Interviewer: The target is a 2Fe-2S ferredoxin-type domain-containing protein from Bacteroidota.

Target sequence: MNMKEKNPPTEAEKLDSVQVTLTLNGNTKHIQWNKQMPLLDAILNAGIDVPYSCCRGNCGTCVCKLEEGEVRLRRNFVLSEIHLRQGLILACVSAPISKSIKINYDQLY

Starting minibinder: NREEYYNVVLFVRVRVQRKLGGNEERAREVFREAYREVLREMGVSVDARELLRVYRKKYGRYLEEGFYALMYEHFKELQ

Computed backbone of the complex, before any changes:
């Protein structure tokens, strides 16, 4: 994993990407989410160590809380409608809708 | 309250899965630890029979799959 990538995004990357503000272990991180990939992949490509397992929407290990913005879940075999109304999402199968999102791995409830 | 039950079955399962990392030999201990932690963090008290019923309702169609079956047995053991 290359941890040296700190360059600002190009003009084209800003137009084709989603701004993600991520809270993990009490720290706030900011990454660019390329619309061509699921949210989890963007987080891992940025060198941020977050939990995952199945990557298919089956297990729930990648769950986080969506505090701002909107995403679409391509698959969901684990979250009930009650969880969705609480703002829970599955990072491994999340596709972007809004141009920015805020997510939290520390405070799921 | 029904939301609490849905949350407990989800978050206990997620916490167990995150803690085990594929090491099923410690599953009972990890399950009991996760169960206590989730209930404490949520500040709730739940009926074990109702938890089992909710788990079976939501995940019963997956019980032939190893991890779902493992969790089912541990929720049953809370009785």
């Amino acid at each position: 994993m290359n941890m040296k990538e700190k360059n600002p995004p190009t003009e084209a990357e800003k137009l084709d990407s989603v701004q993600v503000t991520l809270t993990l272990n009490g720290n706030t991180k900011h990454i660019q989410w390329n619309k061509q990939m699921p949210l989890l992949d963007a987080i891992l490509n940025a060198g941020i160590d977050v939990p995952y397992s199945c990557c298919r929407g089956n297990c729930g290990t990648c769950v986080c809380k969506l505090e701002e913005g909107e995403v679409r879940l391509r698959r969901n075999f684990v979250l009930s409608e009650i969880h969705l109304r609480q703002g829970l999402i599955l990072a491994c199968v999340s596709a972007p809708i809004s141009k920015s999102i805020k997510i939290n791995y520390d405070q799921l409830y | 309250n029904r939301e609490e039950y849905y949350n407990v079955v989800l978050f206990v399962r997620v916490r167990v899965q995150r803690k085990l990392g594929g090491n099923e030999e410690r599953a009972r201990e990890v399950f009991r630890e996760a169960y206590r932690e989730v209930l404490r963090e949520m500040g709730v008290s739940v009926d074990a029979r109702e938890l089992l019923r909710v788990y079976r309702k939501k995940y019963g169609r997956y019980l032939e799959e190893g991890f779902y079956a493992l969790m089912y047995e541990h929720f049953k053991e809370l009785q």

Designer: All structures and effects here are computed predictions, judged at the binding interface, rather than measurements.

Interviewer: Would M42E strengthen the binder's grip on the target?

Designer: No, the predicted grip is far weaker. M42, in the binder's second helix, rests against target Y109, while the mutant has no reliable placement. A charged carboxylate is probably a poor substitute for a greasy side chain beside that ring.

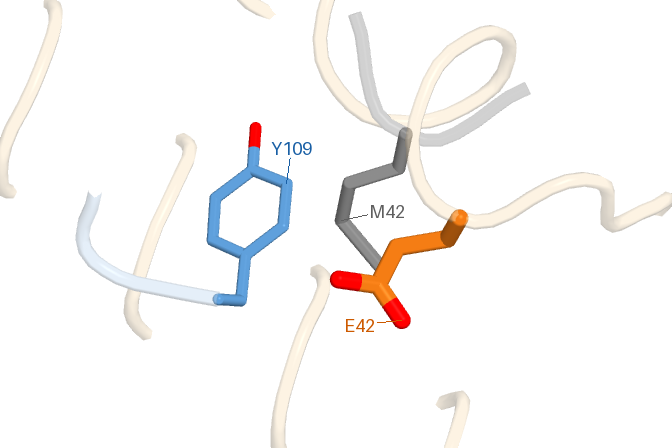
M42E beside target Y109, with the old side chain gray, the new one orange and the target blue. In every panel, a dashed line is a polar contact in that particular model; the discussion ignores those that don't recur across predictions.

Interviewer: Does the V14W mutant bind less well than the starting design?

Designer: Yes, it is predicted to bind much less well. V14, in the binder's first helix, sits against target G60 and V63. With tryptophan, no convincing complex forms. Glycine lets a helix approach closely, so there may be no room for a double ring.

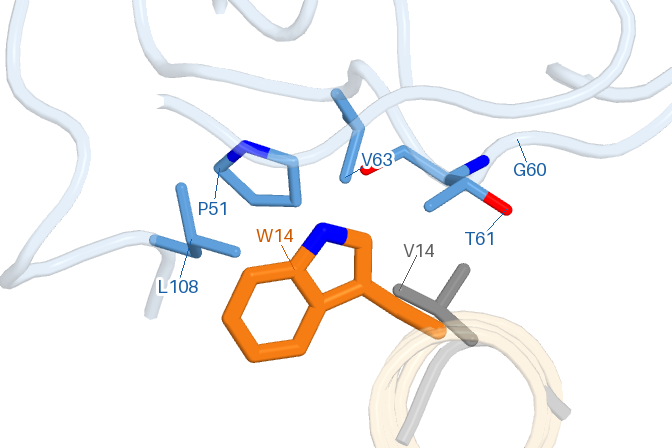
V14W laid onto the earlier pose, near target G60, T61 and V63.

Interviewer: Were the binder to carry V14H, how would it fare?

Designer: Likely far worse, with its position on the target uncertain. Histidine is smaller than tryptophan but still bulkier and more polar than valine, which suggests that target G60 and V63 suit a compact, nonpolar partner.

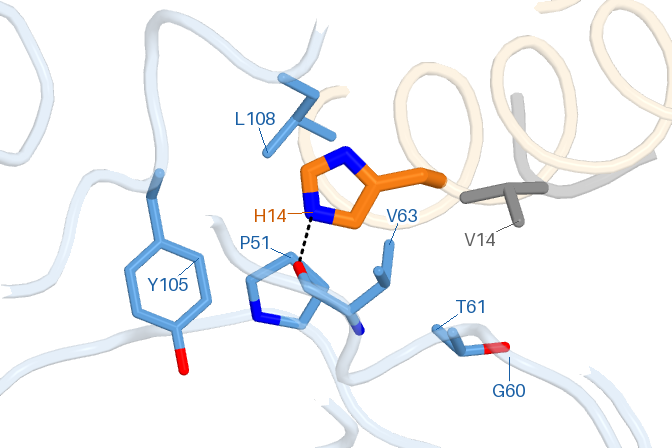
V14H among target G60, T61, V63 and L108.

Interviewer: What does E41R do to binding?

Designer: Decline, and a steep predicted one. E41, in the binder's second helix, lies against target Y109 and hydrogen-bonds to it. The mutant has no dependable pose, perhaps because arginine reverses the charge and replaces a hydrogen-bond acceptor with a longer donor.

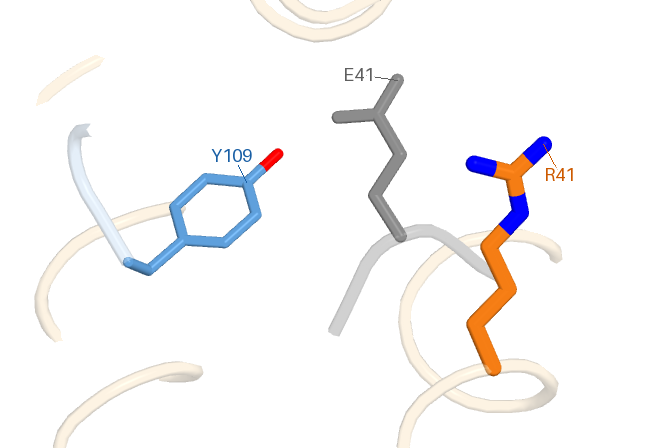
E41R laid onto the earlier pose, beside target Y109.

Interviewer: Are Y6R, N7D, R13V and Q17N together likely to reinforce the interaction?

Designer: No, they likely undermine it severely. In the binder's first helix, Y6 touches target S80 and I82, and N7 hydrogen-bonds to target H83 and Q86. Binder R13 bonds to the target backbone at N58 and C59, and binder Q17 to target T61. The mutant cannot be placed reliably, and no single edit can take the blame.

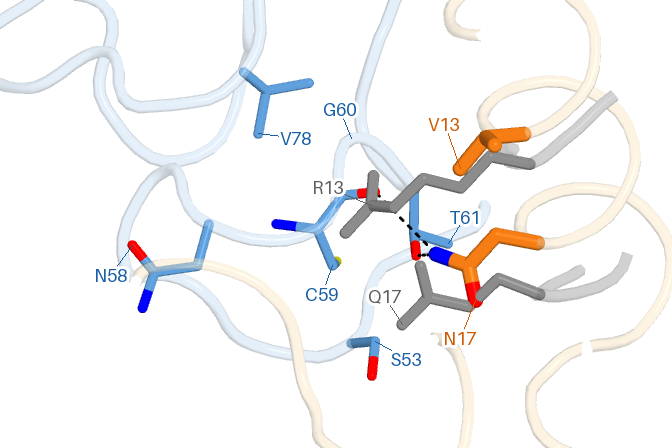
Q17N and R13V near target N58, C59 and T61.

Interviewer: N7Y: good idea or bad idea for binding?

Designer: Bad idea; predicted binding drops. The binder's small amide hydrogen-bonds to both target H83 and Q86, whereas tyrosine leaves the docking uncertain. Its ring probably carries the polar group too far out to serve those partners.

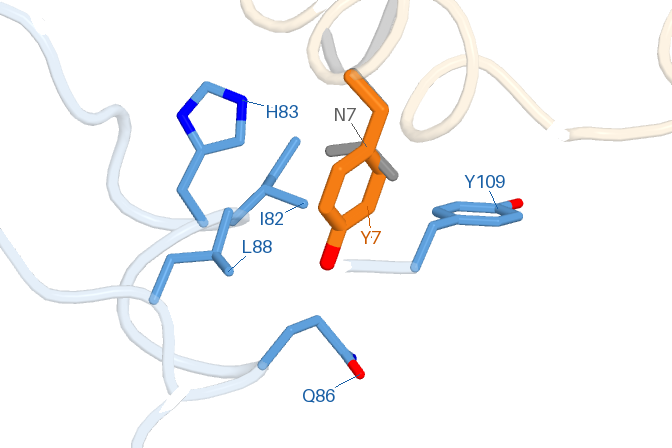
N7Y near target H83, Q86 and L88.

Interviewer: Would Y62L strengthen the grip?

Designer: Yes, modelled binding strengthens. Y62, in the binder's third helix, leans on target F77, while leucine only grazes it. That reduced contact does not explain the gain. The Y62L mutant becomes the working design.

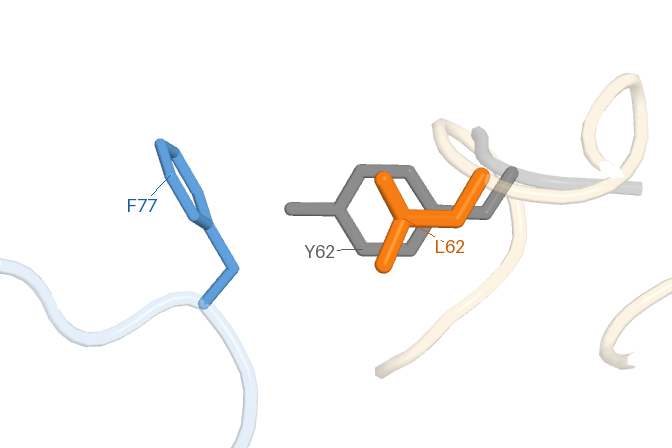
Y62L beside target F77.

Interviewer: Does the Y6E mutant bind less well than the working design?

Designer: Yes, less well in the prediction. The binder trades tyrosine's packing against target S80 and I82 for a hydrogen bond to S80, keeping its backbone bond to target H83. Binder E3 also gains a bond to target Q86. In this setting, the new bonds apparently do not repay the lost packing.

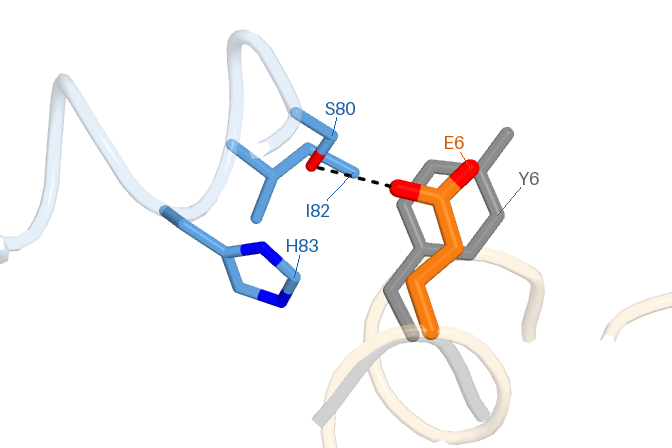
Y6E beside target S80, I82 and H83.

Interviewer: How would a binder carrying L10V, F11Y, V14H and E41V fare?

Designer: Likely far worse than the working design, with no trustworthy pose. Binder L10 normally nestles against target L79 and H83, and binder F11 against target L88, L108 and Y109. Both change, as do the binder's V14 packing and E41 hydrogen bond. V14H is damaging alone and might suffice, but the effects cannot be separated.

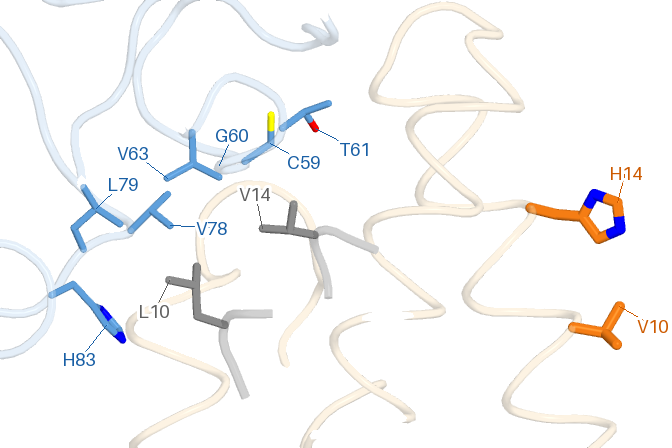
L10V and V14H laid onto the earlier pose, near target G60, V63, L79 and H83.

Interviewer: Sum up R13M's effect on binding.

Designer: Decline, predicted to be large. In the working design, R13 hydrogen-bonds to the backbone of target C59. Methionine's side chain cannot donate that bond, and the mutant finds no clear seat, so this version of the binder may depend on it.

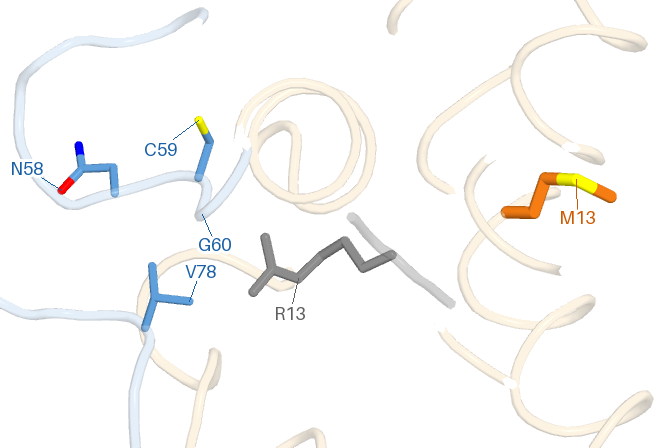
R13M laid onto the earlier pose, near target N58, C59 and V78.

Interviewer: Is Q17M likely to reinforce the interaction?

Designer: No, it likely undermines it badly. Binder Q17 lies against target C59 and hydrogen-bonds to target T61, while the mutant's placement is unresolved. Methionine is similar in size but lacks the amide, suggesting that filling the space is not enough.

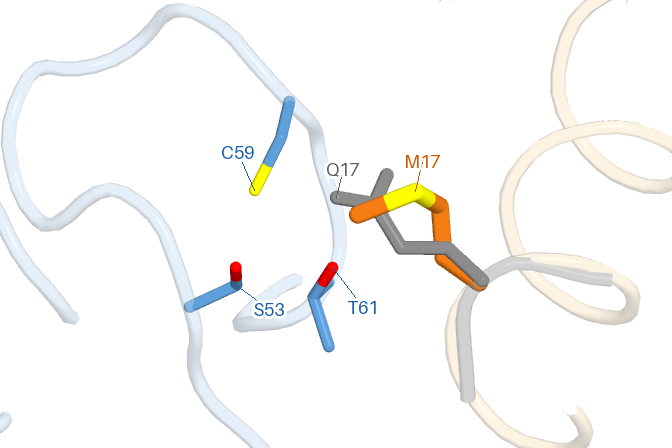
Q17M near target S53, C59 and T61.

Interviewer: Y6F, L10H, E41D and K58H together: good idea or bad?

Designer: Bad; expected binding drops sharply, and no credible complex emerges. The binder loses Y6's hydroxyl, puts a polar ring where L10 meets target L79, shortens the acid that reaches target Y109, and replaces the third-helix lysine touching target S80. Any of these could contribute.

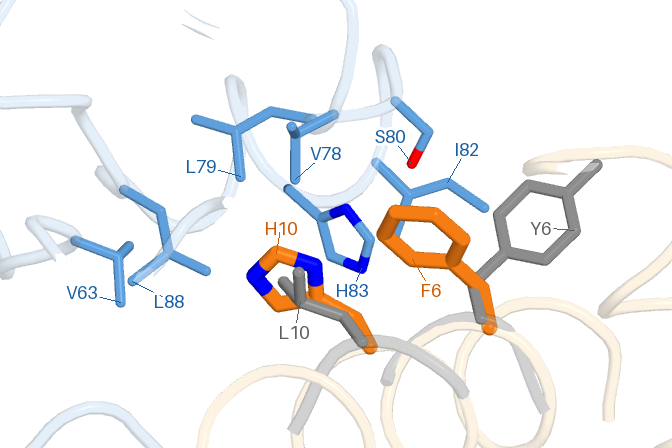
L10H and Y6F laid onto the earlier pose, near target L79, S80, I82 and H83.

Interviewer: Would N7H tighten the binder's hold?

Designer: No, the computed hold weakens. Histidine hydrogen-bonds to target H83 and presses against it, but loses the bond to target Q86. Elsewhere, binder E3 gains a salt bridge to target R85, binder R13 packing with target C59, and binder Q17 a bond to target S53. These do not compensate, so asparagine's compact bridge between two partners seems valuable.

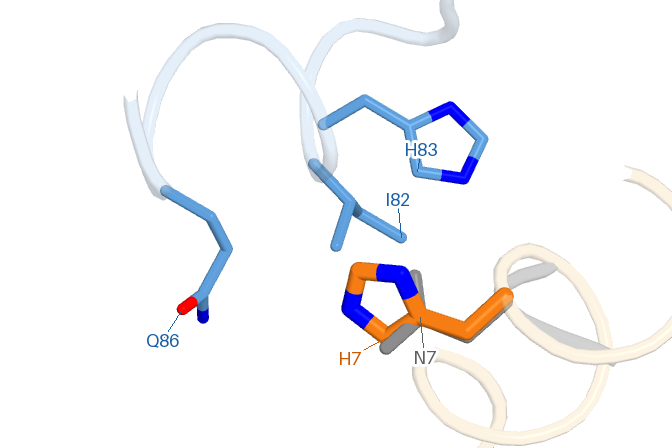
N7H beside target I82, H83 and Q86.

Interviewer: Does the K58Q mutant bind less well than the working design?

Designer: No, it is predicted to bind better. Binder K58 rests on target S80, which glutamine hardly reaches. Removing a positive charge might help, but the contacts offer no clear reason. K58Q joins Y62L in the working design.

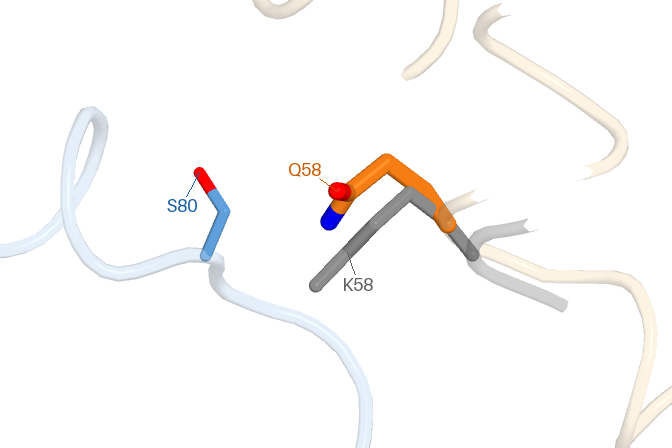
K58Q beside target S80.

Interviewer: Were the binder to carry Y59F, how would it compare?

Designer: Likely far worse. Y59, in the binder's third helix, lies against target V78 and hydrogen-bonds to its backbone. Phenylalanine keeps the packing but loses the bond, which points to the hydroxyl as the important part. Binder Q58 picks up a bond to the same residue's backbone without making up the loss.

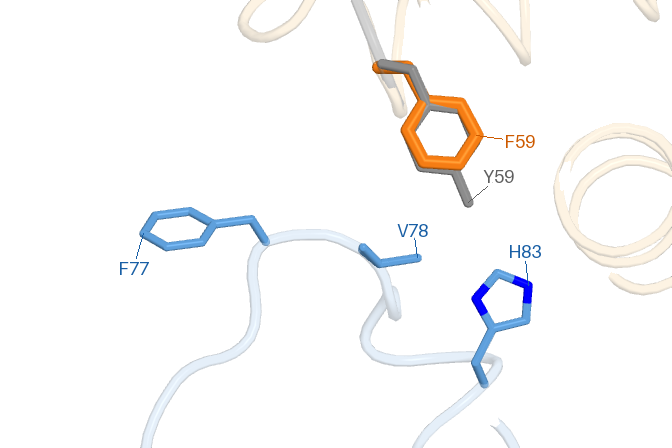
Y59F near target F77, V78 and H83.

Interviewer: A verdict on the effect of Y6E, V16T, E24P and E65D together?

Designer: Improvement, by prediction. Binder E6 again swaps ring packing for a hydrogen bond to target S80, and binder E3 gains one to target Q86. Binder positions 16, in the first helix, and 24, in a loop, have no lasting target contact before or after. The loop edit E65D removes a faint touch on target N58.

Y6E alone hurts before K58Q is present, so context seems to matter. Proline might stiffen its loop, but no edit can be credited individually. All four enter the working design.

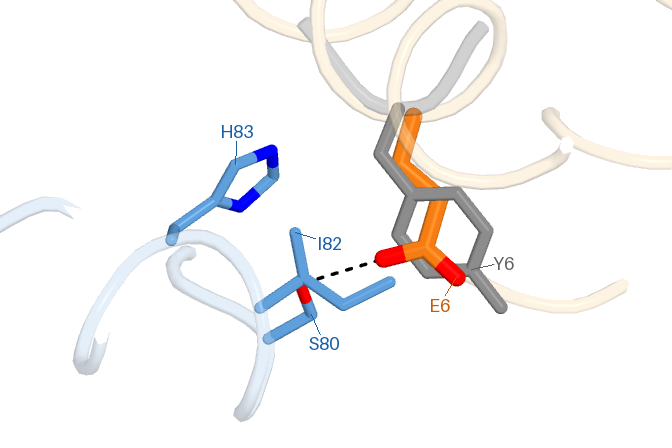
Y6E with target S80, I82 and H83.

Interviewer: Is R13M likely to reinforce the interaction in this working design?

Designer: No, it likely leaves it about as is. The bond to the backbone of target C59 goes, methionine brushes target V78, and binder V14 gains packing against target V63. Given this edit's earlier cost, the rest of the interface may now be better able to hold without that bond. The working design keeps R13.

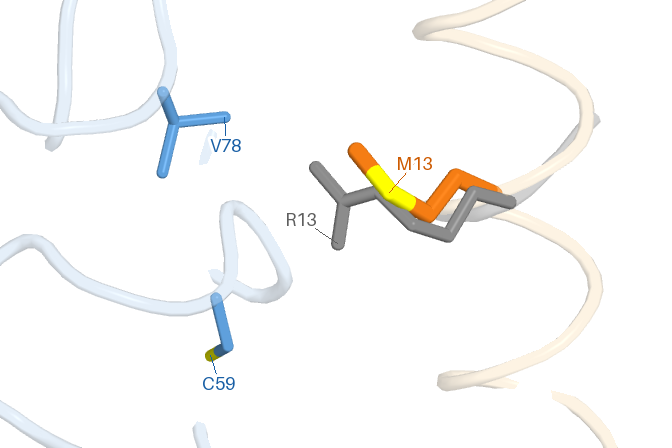
R13M near target C59 and V78.

Interviewer: N7T, F11Y, R15I and E41F: good idea or bad?

Designer: Bad; predicted binding falls steeply, with no well-defined pose. Binder R15, in the first helix, and binder E41 both hydrogen-bond to target Y109, which their nonpolar replacements cannot do. F11Y adds a hydroxyl near the same patch, and N7T alters the link to target H83 and Q86. Their individual costs are unknown.

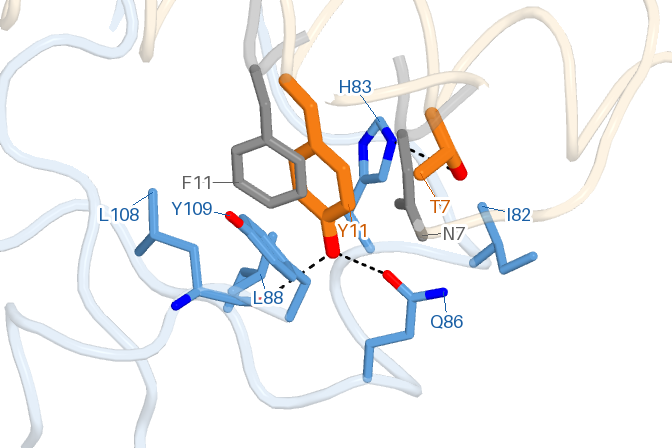
F11Y and N7T near target H83, Q86, L88, L108 and Y109.

Interviewer: Which design is best overall?

Designer: The one carrying Y6E, V16T, E24P, K58Q, Y62L and E65D. It is predicted to bind far better than the start, with a confidently modelled interface.

Final sequence: NREEYENVVLFVRVRTQRKLGGNPERAREVFREAYREVLREMGVSVDARELLRVYRKQYGRLLEDGFYALMYEHFKELQ

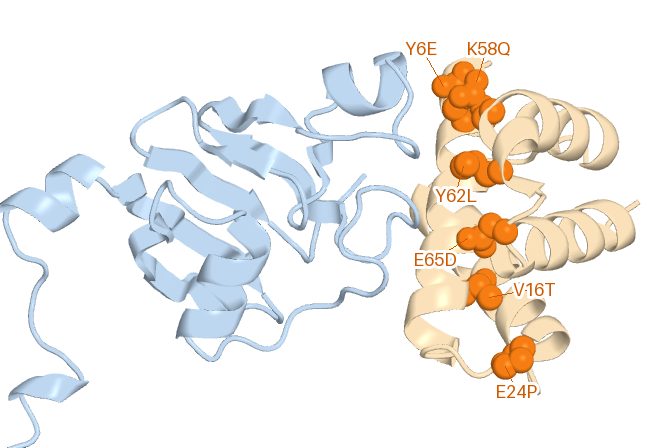
The whole final complex, with the target pale blue, the binder pale orange and side chains that differ from the start as orange spheres.

Interviewer: What does this target want from a binder?

Designer: The predictions favor a first helix with a nonpolar center: compact V14 against target G60, L10 against target L79 and H83, and F11 against target L88, L108 and Y109. Evidence for binder L10 and F11 comes only from contacts and combined edits.

Around that center, they favor well-placed hydrogen bonds: the binder's N7 amide to target H83 and Q86, its Q17 amide to target T61, and its Y59 hydroxyl to the backbone of target V78. Target Y109 is held by the binder's nonpolar M42, acidic E41 and basic R15. Binder R18 and Y68 also bond to the target backbone, though no mutant tests them.

On the binder's third helix, the predictions prefer glutamine at 58 and leucine at 62, despite lighter contact, while the needs of binder positions 6 and 13 depend on the surrounding sequence. They argue against giving the binder rings at 7 or 14, methionine at 17, arginine at 41, glutamate at 42, or a ring without its hydroxyl at 59.